The target is dynein light chain, a small subunit of the dynein motor complex. Its binding site here is an exposed strand edge, together with neighboring strands and loops.

Target sequence: MDNEVEKADAKAATPASERLEAQVKSADMNEDMQQESIDVAQEAMHKFNIEKDIAHHIKKTFDERKGATWHCIVGRNFGSFVTHETKHFIYFYLGHVAILLFKTQ

The starting design is a 72-residue minibinder: GGLLIVKVIVDENHLAVTIEGKNIFILFNREKKNREEFIKELREYVKEHPEEAQLSEEELDQVIKKVEEVLQ

Predicted starting complex, target first:
Amino acid sequence: MDNEVEKADAKAATPASERLEAQVKSADMNEDMQQESIDVAQEAMHKFNIEKDIAHHIKKTFDERKGATWHCIVGRNFGSFVTHETKHFIYFYLGHVAILLFKTQ
Amino acid sequence: GGLLIVKVIVDENHLAVTIEGKNIFILFNREKKNREEFIKELREYVKEHPEEAQLSEEELDQVIKKVEEVLQ
């Protein structure tokens, strides 16, 4: 056996035992969309290791499903000053990673 | 004058500021920054970008007071 760690199967819905803990820190967003943000971010974190790729996946998914233009920042330590469209803003953690997702125009 | 509802959210890596009724979100990196540095950055941004910041001087003073309360 090599040292390869078997990862959990990638499914349409990640099993609850393999999902990162989600903590919504601030939101101006309806509850269904908040949950969708978390679910898409869980998928992105499972698929990608680089913060830029995780952020791009979340942004693209929301542009496709909700209409442009969404913006996403993913990281452990960053600064920002943003203005967002009403009811289209969420700031949350998945595990130790902070995720900022919001819409403009 | 009107009283703002200012929320300051503090975690290990960030300080976040939101204001009820305004569509702005301000996130500061907490690592290696003290309270005075956060306040200085906020004042400088509001002075340089008044139409984007959406804060009067009185409103900014309320935000700063809340930041001071939470960080002490």

The binder's third strand pairs with the target through backbone hydrogen bonds, from binder L27 and F25 to target S80 and V82. Just before that strand, binder N23 pairs with target H84. Every structure below, like every gain, loss or lack of change in binding, is computed rather than measured. Each mutant carries one substitution in the binder and is compared with the working design, the best one so far.

Which direction does binding move with F25W?

Prediction: Downward. Binder F25, on the third strand, nestles among target V82, F89, Y91 and L100. With tryptophan, the binder cannot be placed reliably on the target. The larger double ring probably overfills this hydrophobic pocket, and F25 stays.

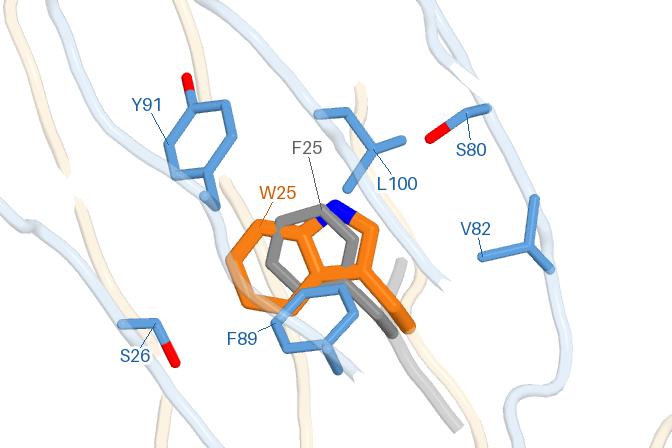
F25W near target V82, F89, Y91 and L100, with the old side chain in gray, the new one in orange and target residues in blue. In every panel, a dashed line is a polar contact in that particular model; the discussion ignores those that don't recur across predictions.

Is there any binding benefit from F25Y?

Prediction: None. It is a large liability, and again no dependable bound arrangement emerges. Tyrosine adds only a hydroxyl, which suggests that the pocket has little room or little polar support for one. The starting design is kept.

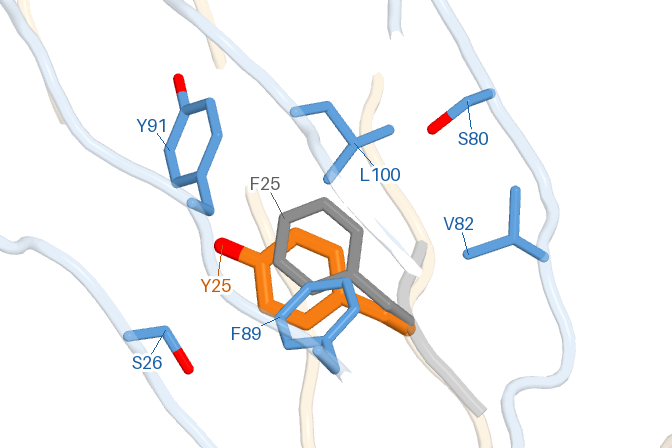
F25Y with target V82, F89, Y91 and L100.

Would L3K make a stronger or weaker binder?

Prediction: Neither; it is comparable to before. This binder loop position makes no lasting contact with the target as leucine or as lysine, which may be why the added charge matters so little. The substitution is not carried forward.

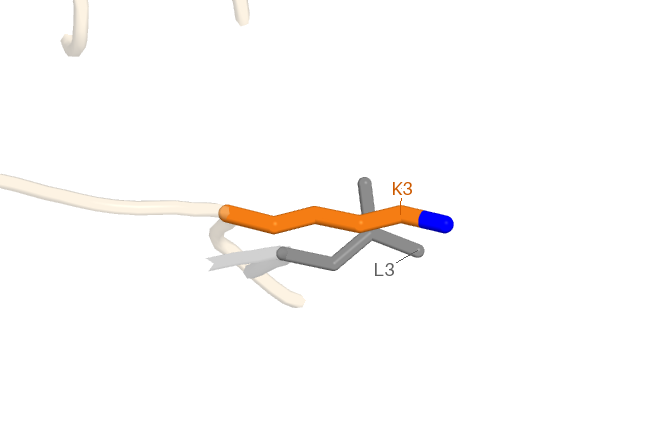
L3K, with no target residue close enough to draw.

Which way does binding move with V6I?

Prediction: Sharply upward. Neither valine nor isoleucine at this first-strand position touches the target steadily. Elsewhere, binder A16, I24 and F38 gain packing against target Y91, T83 and S80, respectively, while binder Y45 loses contact with target F81. The extra carbon may adjust the binder's internal packing and so improve its seating. This mutant becomes the working design.

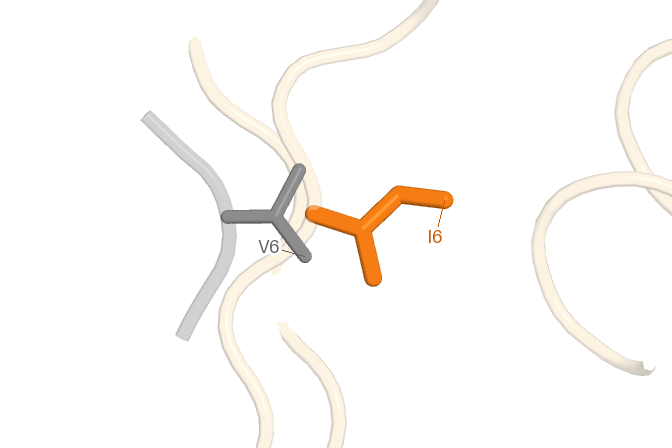
V6I, with no target residue in drawing range.

Does A16P bring any binding benefit?

Prediction: No, it is a severe liability. Binder A16, on the second strand, rests against target Y91, whereas the proline mutant yields no trustworthy complex. Proline lacks a backbone NH and restricts backbone shape, so it likely distorts the binder's sheet. Alanine stays.

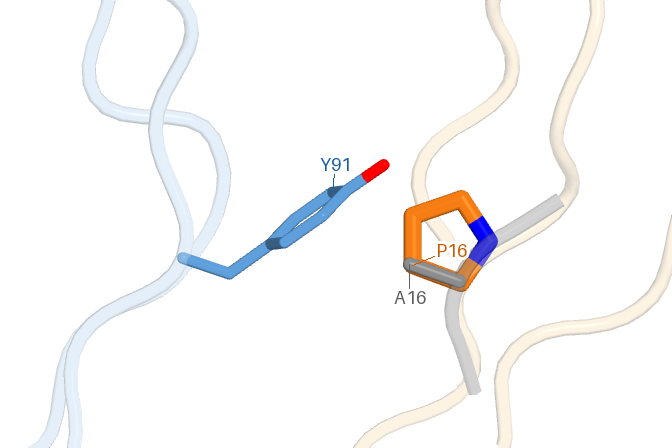
A16P beside target Y91.

With V10E, would you call the binder stronger or weaker?

Prediction: Stronger. Position 10, on the binder's first strand, has no consistent target contact before or after, so the contacts do not explain the gain. V10E joins V6I in the working design.

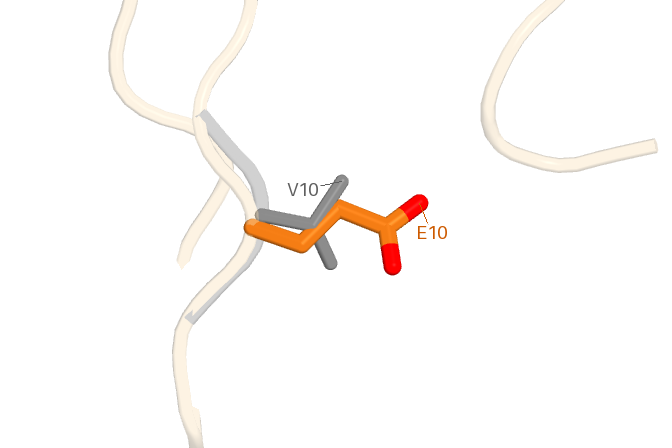
V10E, with no target residue near enough to show.

In which direction does D11E shift binding?

Prediction: Downward. Binder D11, on the first strand, lies against target K25, Y91 and Y93 and hydrogen-bonds to both tyrosines. Glutamate forms a salt bridge with target K25 but gives up both hydrogen bonds. Binder E12 and H14 also lose their bonds to target H96 and Y91, and binder N13 no longer packs against target R76. The longer side chain seems to upset a polar network worth more than the salt bridge, and D11 remains.

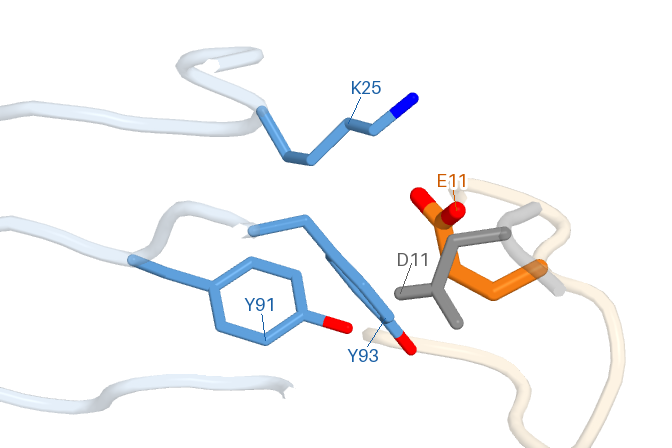
D11E with target K25, Y91 and Y93.

Is anything gained in binding from N23H?

Prediction: Nothing. It is a major liability. Histidine at this loop position keeps the backbone pairing with target H84, but only leans on target T86, where asparagine makes a hydrogen bond. In the binder's first helix, F38 loses contact with target G79 and S80, and L42 with target F81. The bulkier ring may tilt the binder as well as cost a bond. Asparagine is retained.

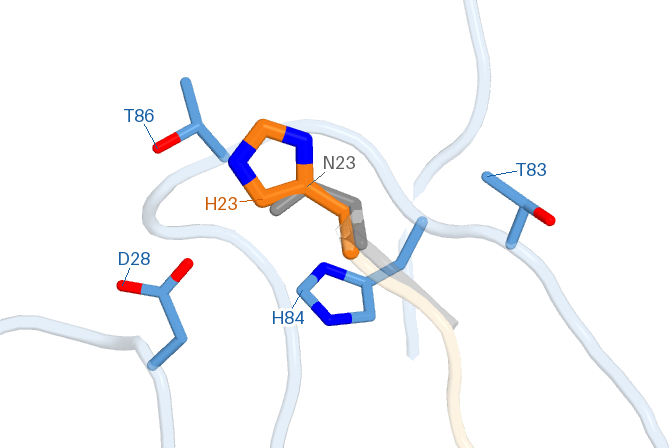
N23H with target D28, T83, H84 and T86.

If F25Y is made with V6I and V10E in place, is the binder stronger or weaker?

Prediction: Much weaker. This time the contacts can be read. Tyrosine keeps the backbone bond to target V82 and the packing with F89 and Y91, but trades packing with target V82 and L100 for contact with S26. Binder N13 replaces H14 in bonding to target Y93, and binder A16 leaves target Y91. The hydroxyl plausibly keeps the ring from settling fully into the pocket. F25 stays.

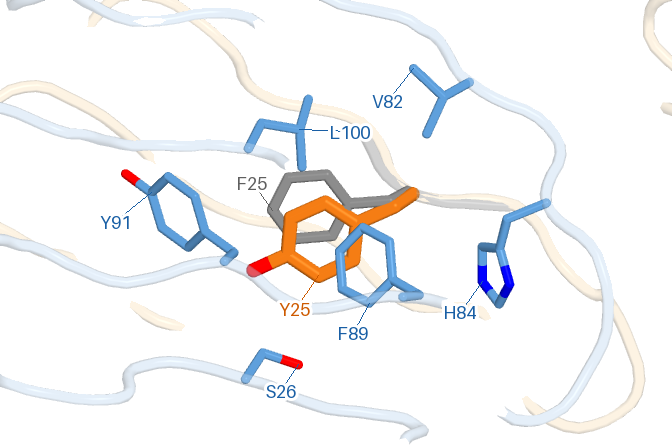
F25Y with target S26, V82, F89, Y91 and L100.

Where does binding go with L27F?

Prediction: Steeply downward. Binder L27 fits against target F78 and Y91 while its backbone pairs with target S80. The phenylalanine mutant has no reliable placement, perhaps because a rigid ring crowds those aromatic neighbors and strains the strand pairing. Leucine is kept.

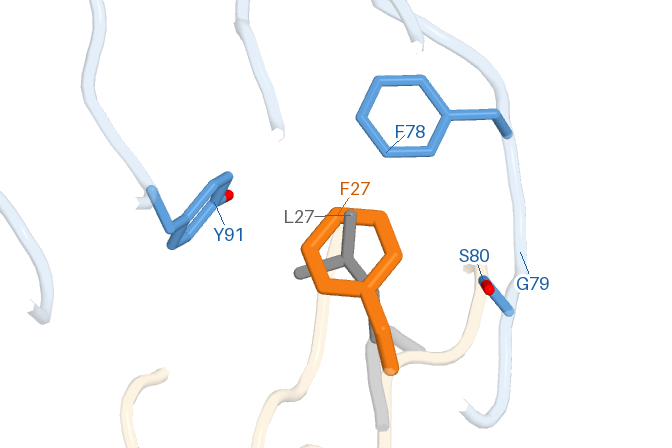
L27F with target F78, G79, S80 and Y91.

Does binding benefit from I24K?

Prediction: No, it suffers greatly. Binder I24, on the third strand, makes hydrophobic contact with target F81; lysine instead hydrogen-bonds to target T83. Binder N23 gains a bond to the backbone of target H84, but binder A16 parts from target Y91, and binder F38 from target G79 and S80. The new polar contacts apparently cannot repay the lost packing, and the mutant is set aside.

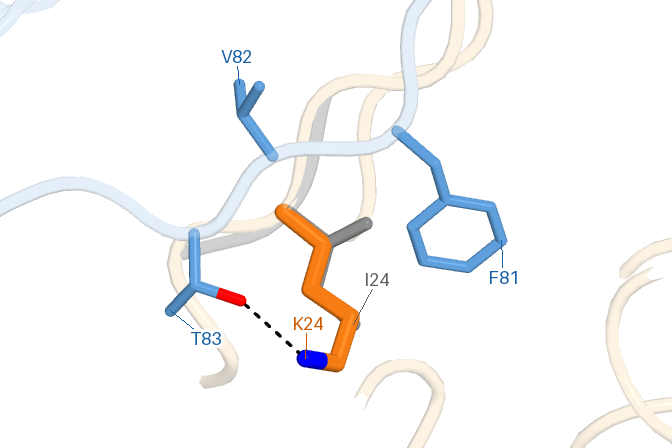
I24K with target F81, V82 and T83.

Would F38H leave the binder stronger or weaker?

Prediction: Weaker. Binder F38, on the first helix, covers target G79 and S80. Histidine keeps both contacts, though binder N29 loses its hydrogen bond to target N77. A smaller, more polar ring may be a poorer cover for this flat stretch. Phenylalanine remains.

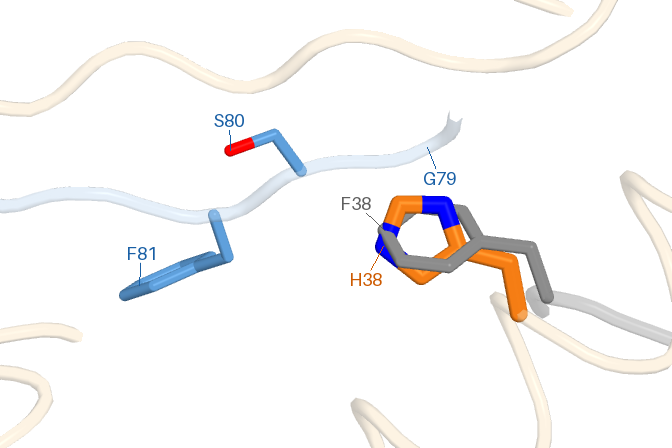
F38H with target G79, S80 and F81.

Which direction does binding take with F38A?

Prediction: Far downward. Alanine no longer reaches target G79 or S80, and new packing between binder L27 and target S80 does not compensate. Taken with the milder loss for histidine, this suggests that the position needs bulk, preferably nonpolar. The working design is unchanged.

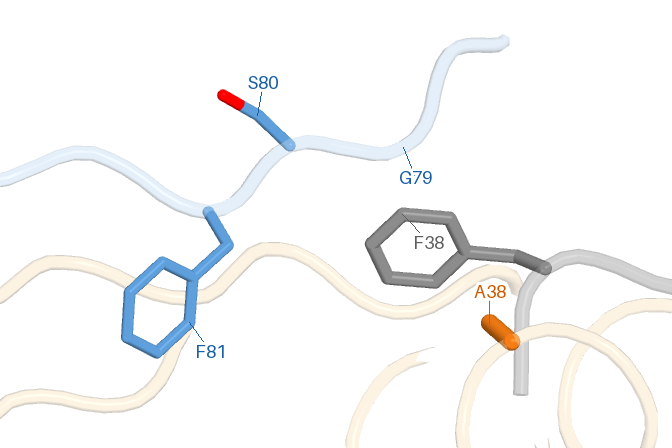
F38A with target G79, S80 and F81.

Is there a binding benefit from I9E?

Prediction: None; the cost is large. On the first strand, binder I9 only grazes target K25 and S26, and glutamate just brushes K25. Elsewhere, binder A16 and F25 lose packing with target Y91 and V82. Binder T18 gains a hydrogen bond to target S26, and binder N13 takes over from H14 at target Y93. A charge here may disturb the neighboring hydrophobic contacts. Isoleucine stays.

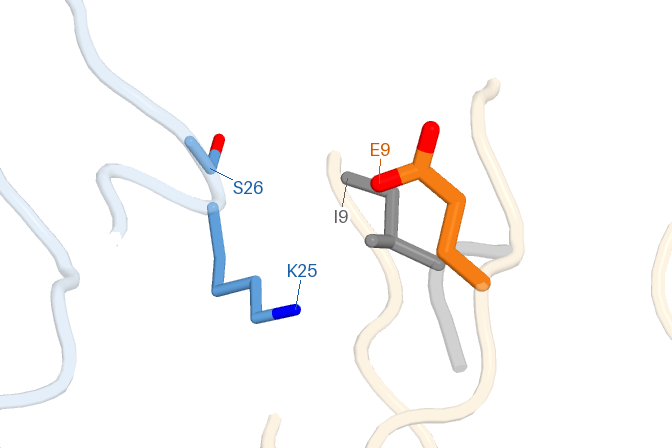
I9E with target K25 and S26.

If L42A is made, is the result a stronger or weaker binder?

Prediction: Stronger. Both leucine and alanine at this first-helix position touch target F81. With alanine, binder V46 also reaches that ring, while binder I24 loses it. Binder L27 gains packing with target S80, and the backbone of binder A53 bonds to target T83. The smaller side chain may let the helix settle closer. L42A enters the working design.

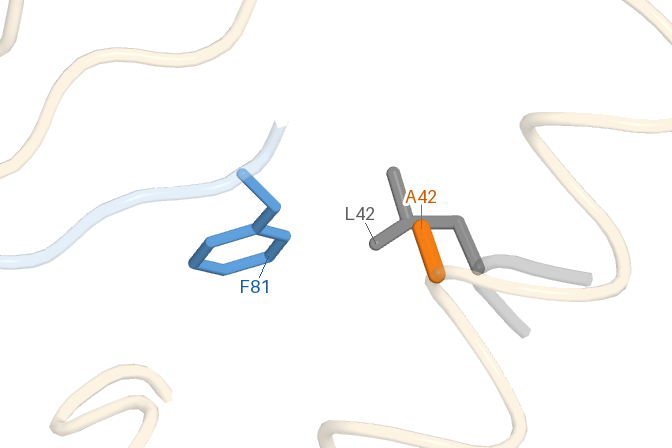
L42A beside target F81.

Which way does A16L move binding?

Prediction: Downward. Leucine meets target Y91 as alanine does, but binder D11, E12 and H14 lose hydrogen bonds to target Y91, H96 and Y93, respectively. The added bulk probably pushes this polar cluster out of position, and alanine is retained.

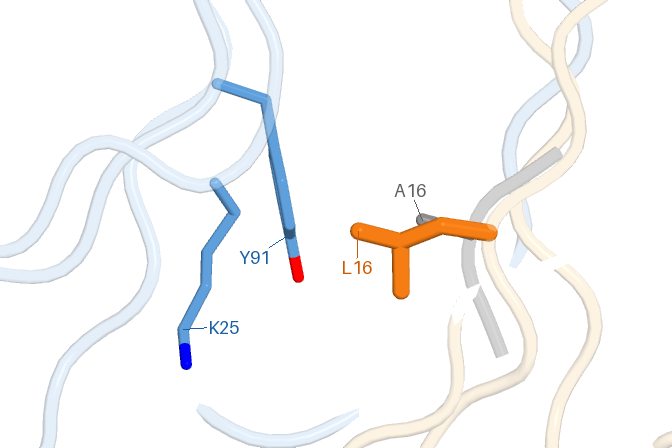
A16L with target K25 and Y91.

The best design overall carries V6I, V10E and L42A, and is predicted to bind far better than the start, with a confidently modelled interface.

Final sequence: GGLLIIKVIEDENHLAVTIEGKNIFILFNREKKNREEFIKEAREYVKEHPEEAQLSEEELDQVIKKVEEVLQ

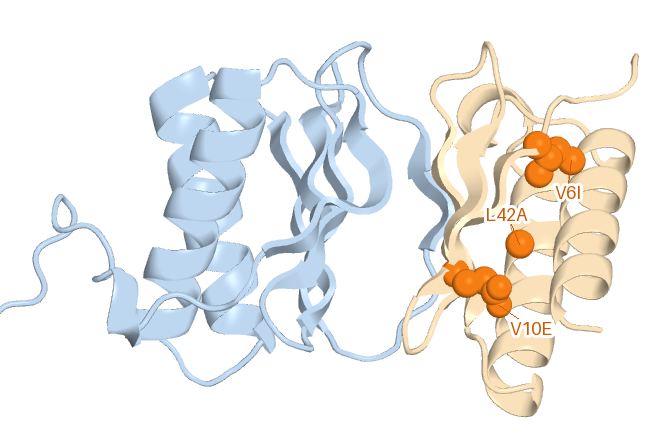
The final complex, with the target in pale blue, the binder in pale orange and the V6I, V10E and L42A side chains as orange spheres.

For this target, the predictions favor a binder that pairs its backbone with target S80, V82 and H84 and supplies closely fitted hydrophobic side chains. Binder F25 fills the pocket of target V82, F89, Y91 and L100, binder L27 meets target F78 and Y91, and binder F38 covers target G79 and S80. Around target F81, they favor a small residue at binder position 42, accompanied by I26, Y45, V46, A53 and L55.

The favored polar contacts come from short side chains: binder N23 bonds to target T86, and binder D11 joins H14 in bonding to target Y91 and Y93, with a small A16 alongside. Binder I6 and E10 help without steady target contact. The predictions argue against larger or more polar rings at binder position 25, phenylalanine at 27, proline or bulk at 16, smaller residues at 38, and charged replacements for I9 or I24. A new salt bridge or hydrogen bond is not expected to help if it displaces contacts that already fit.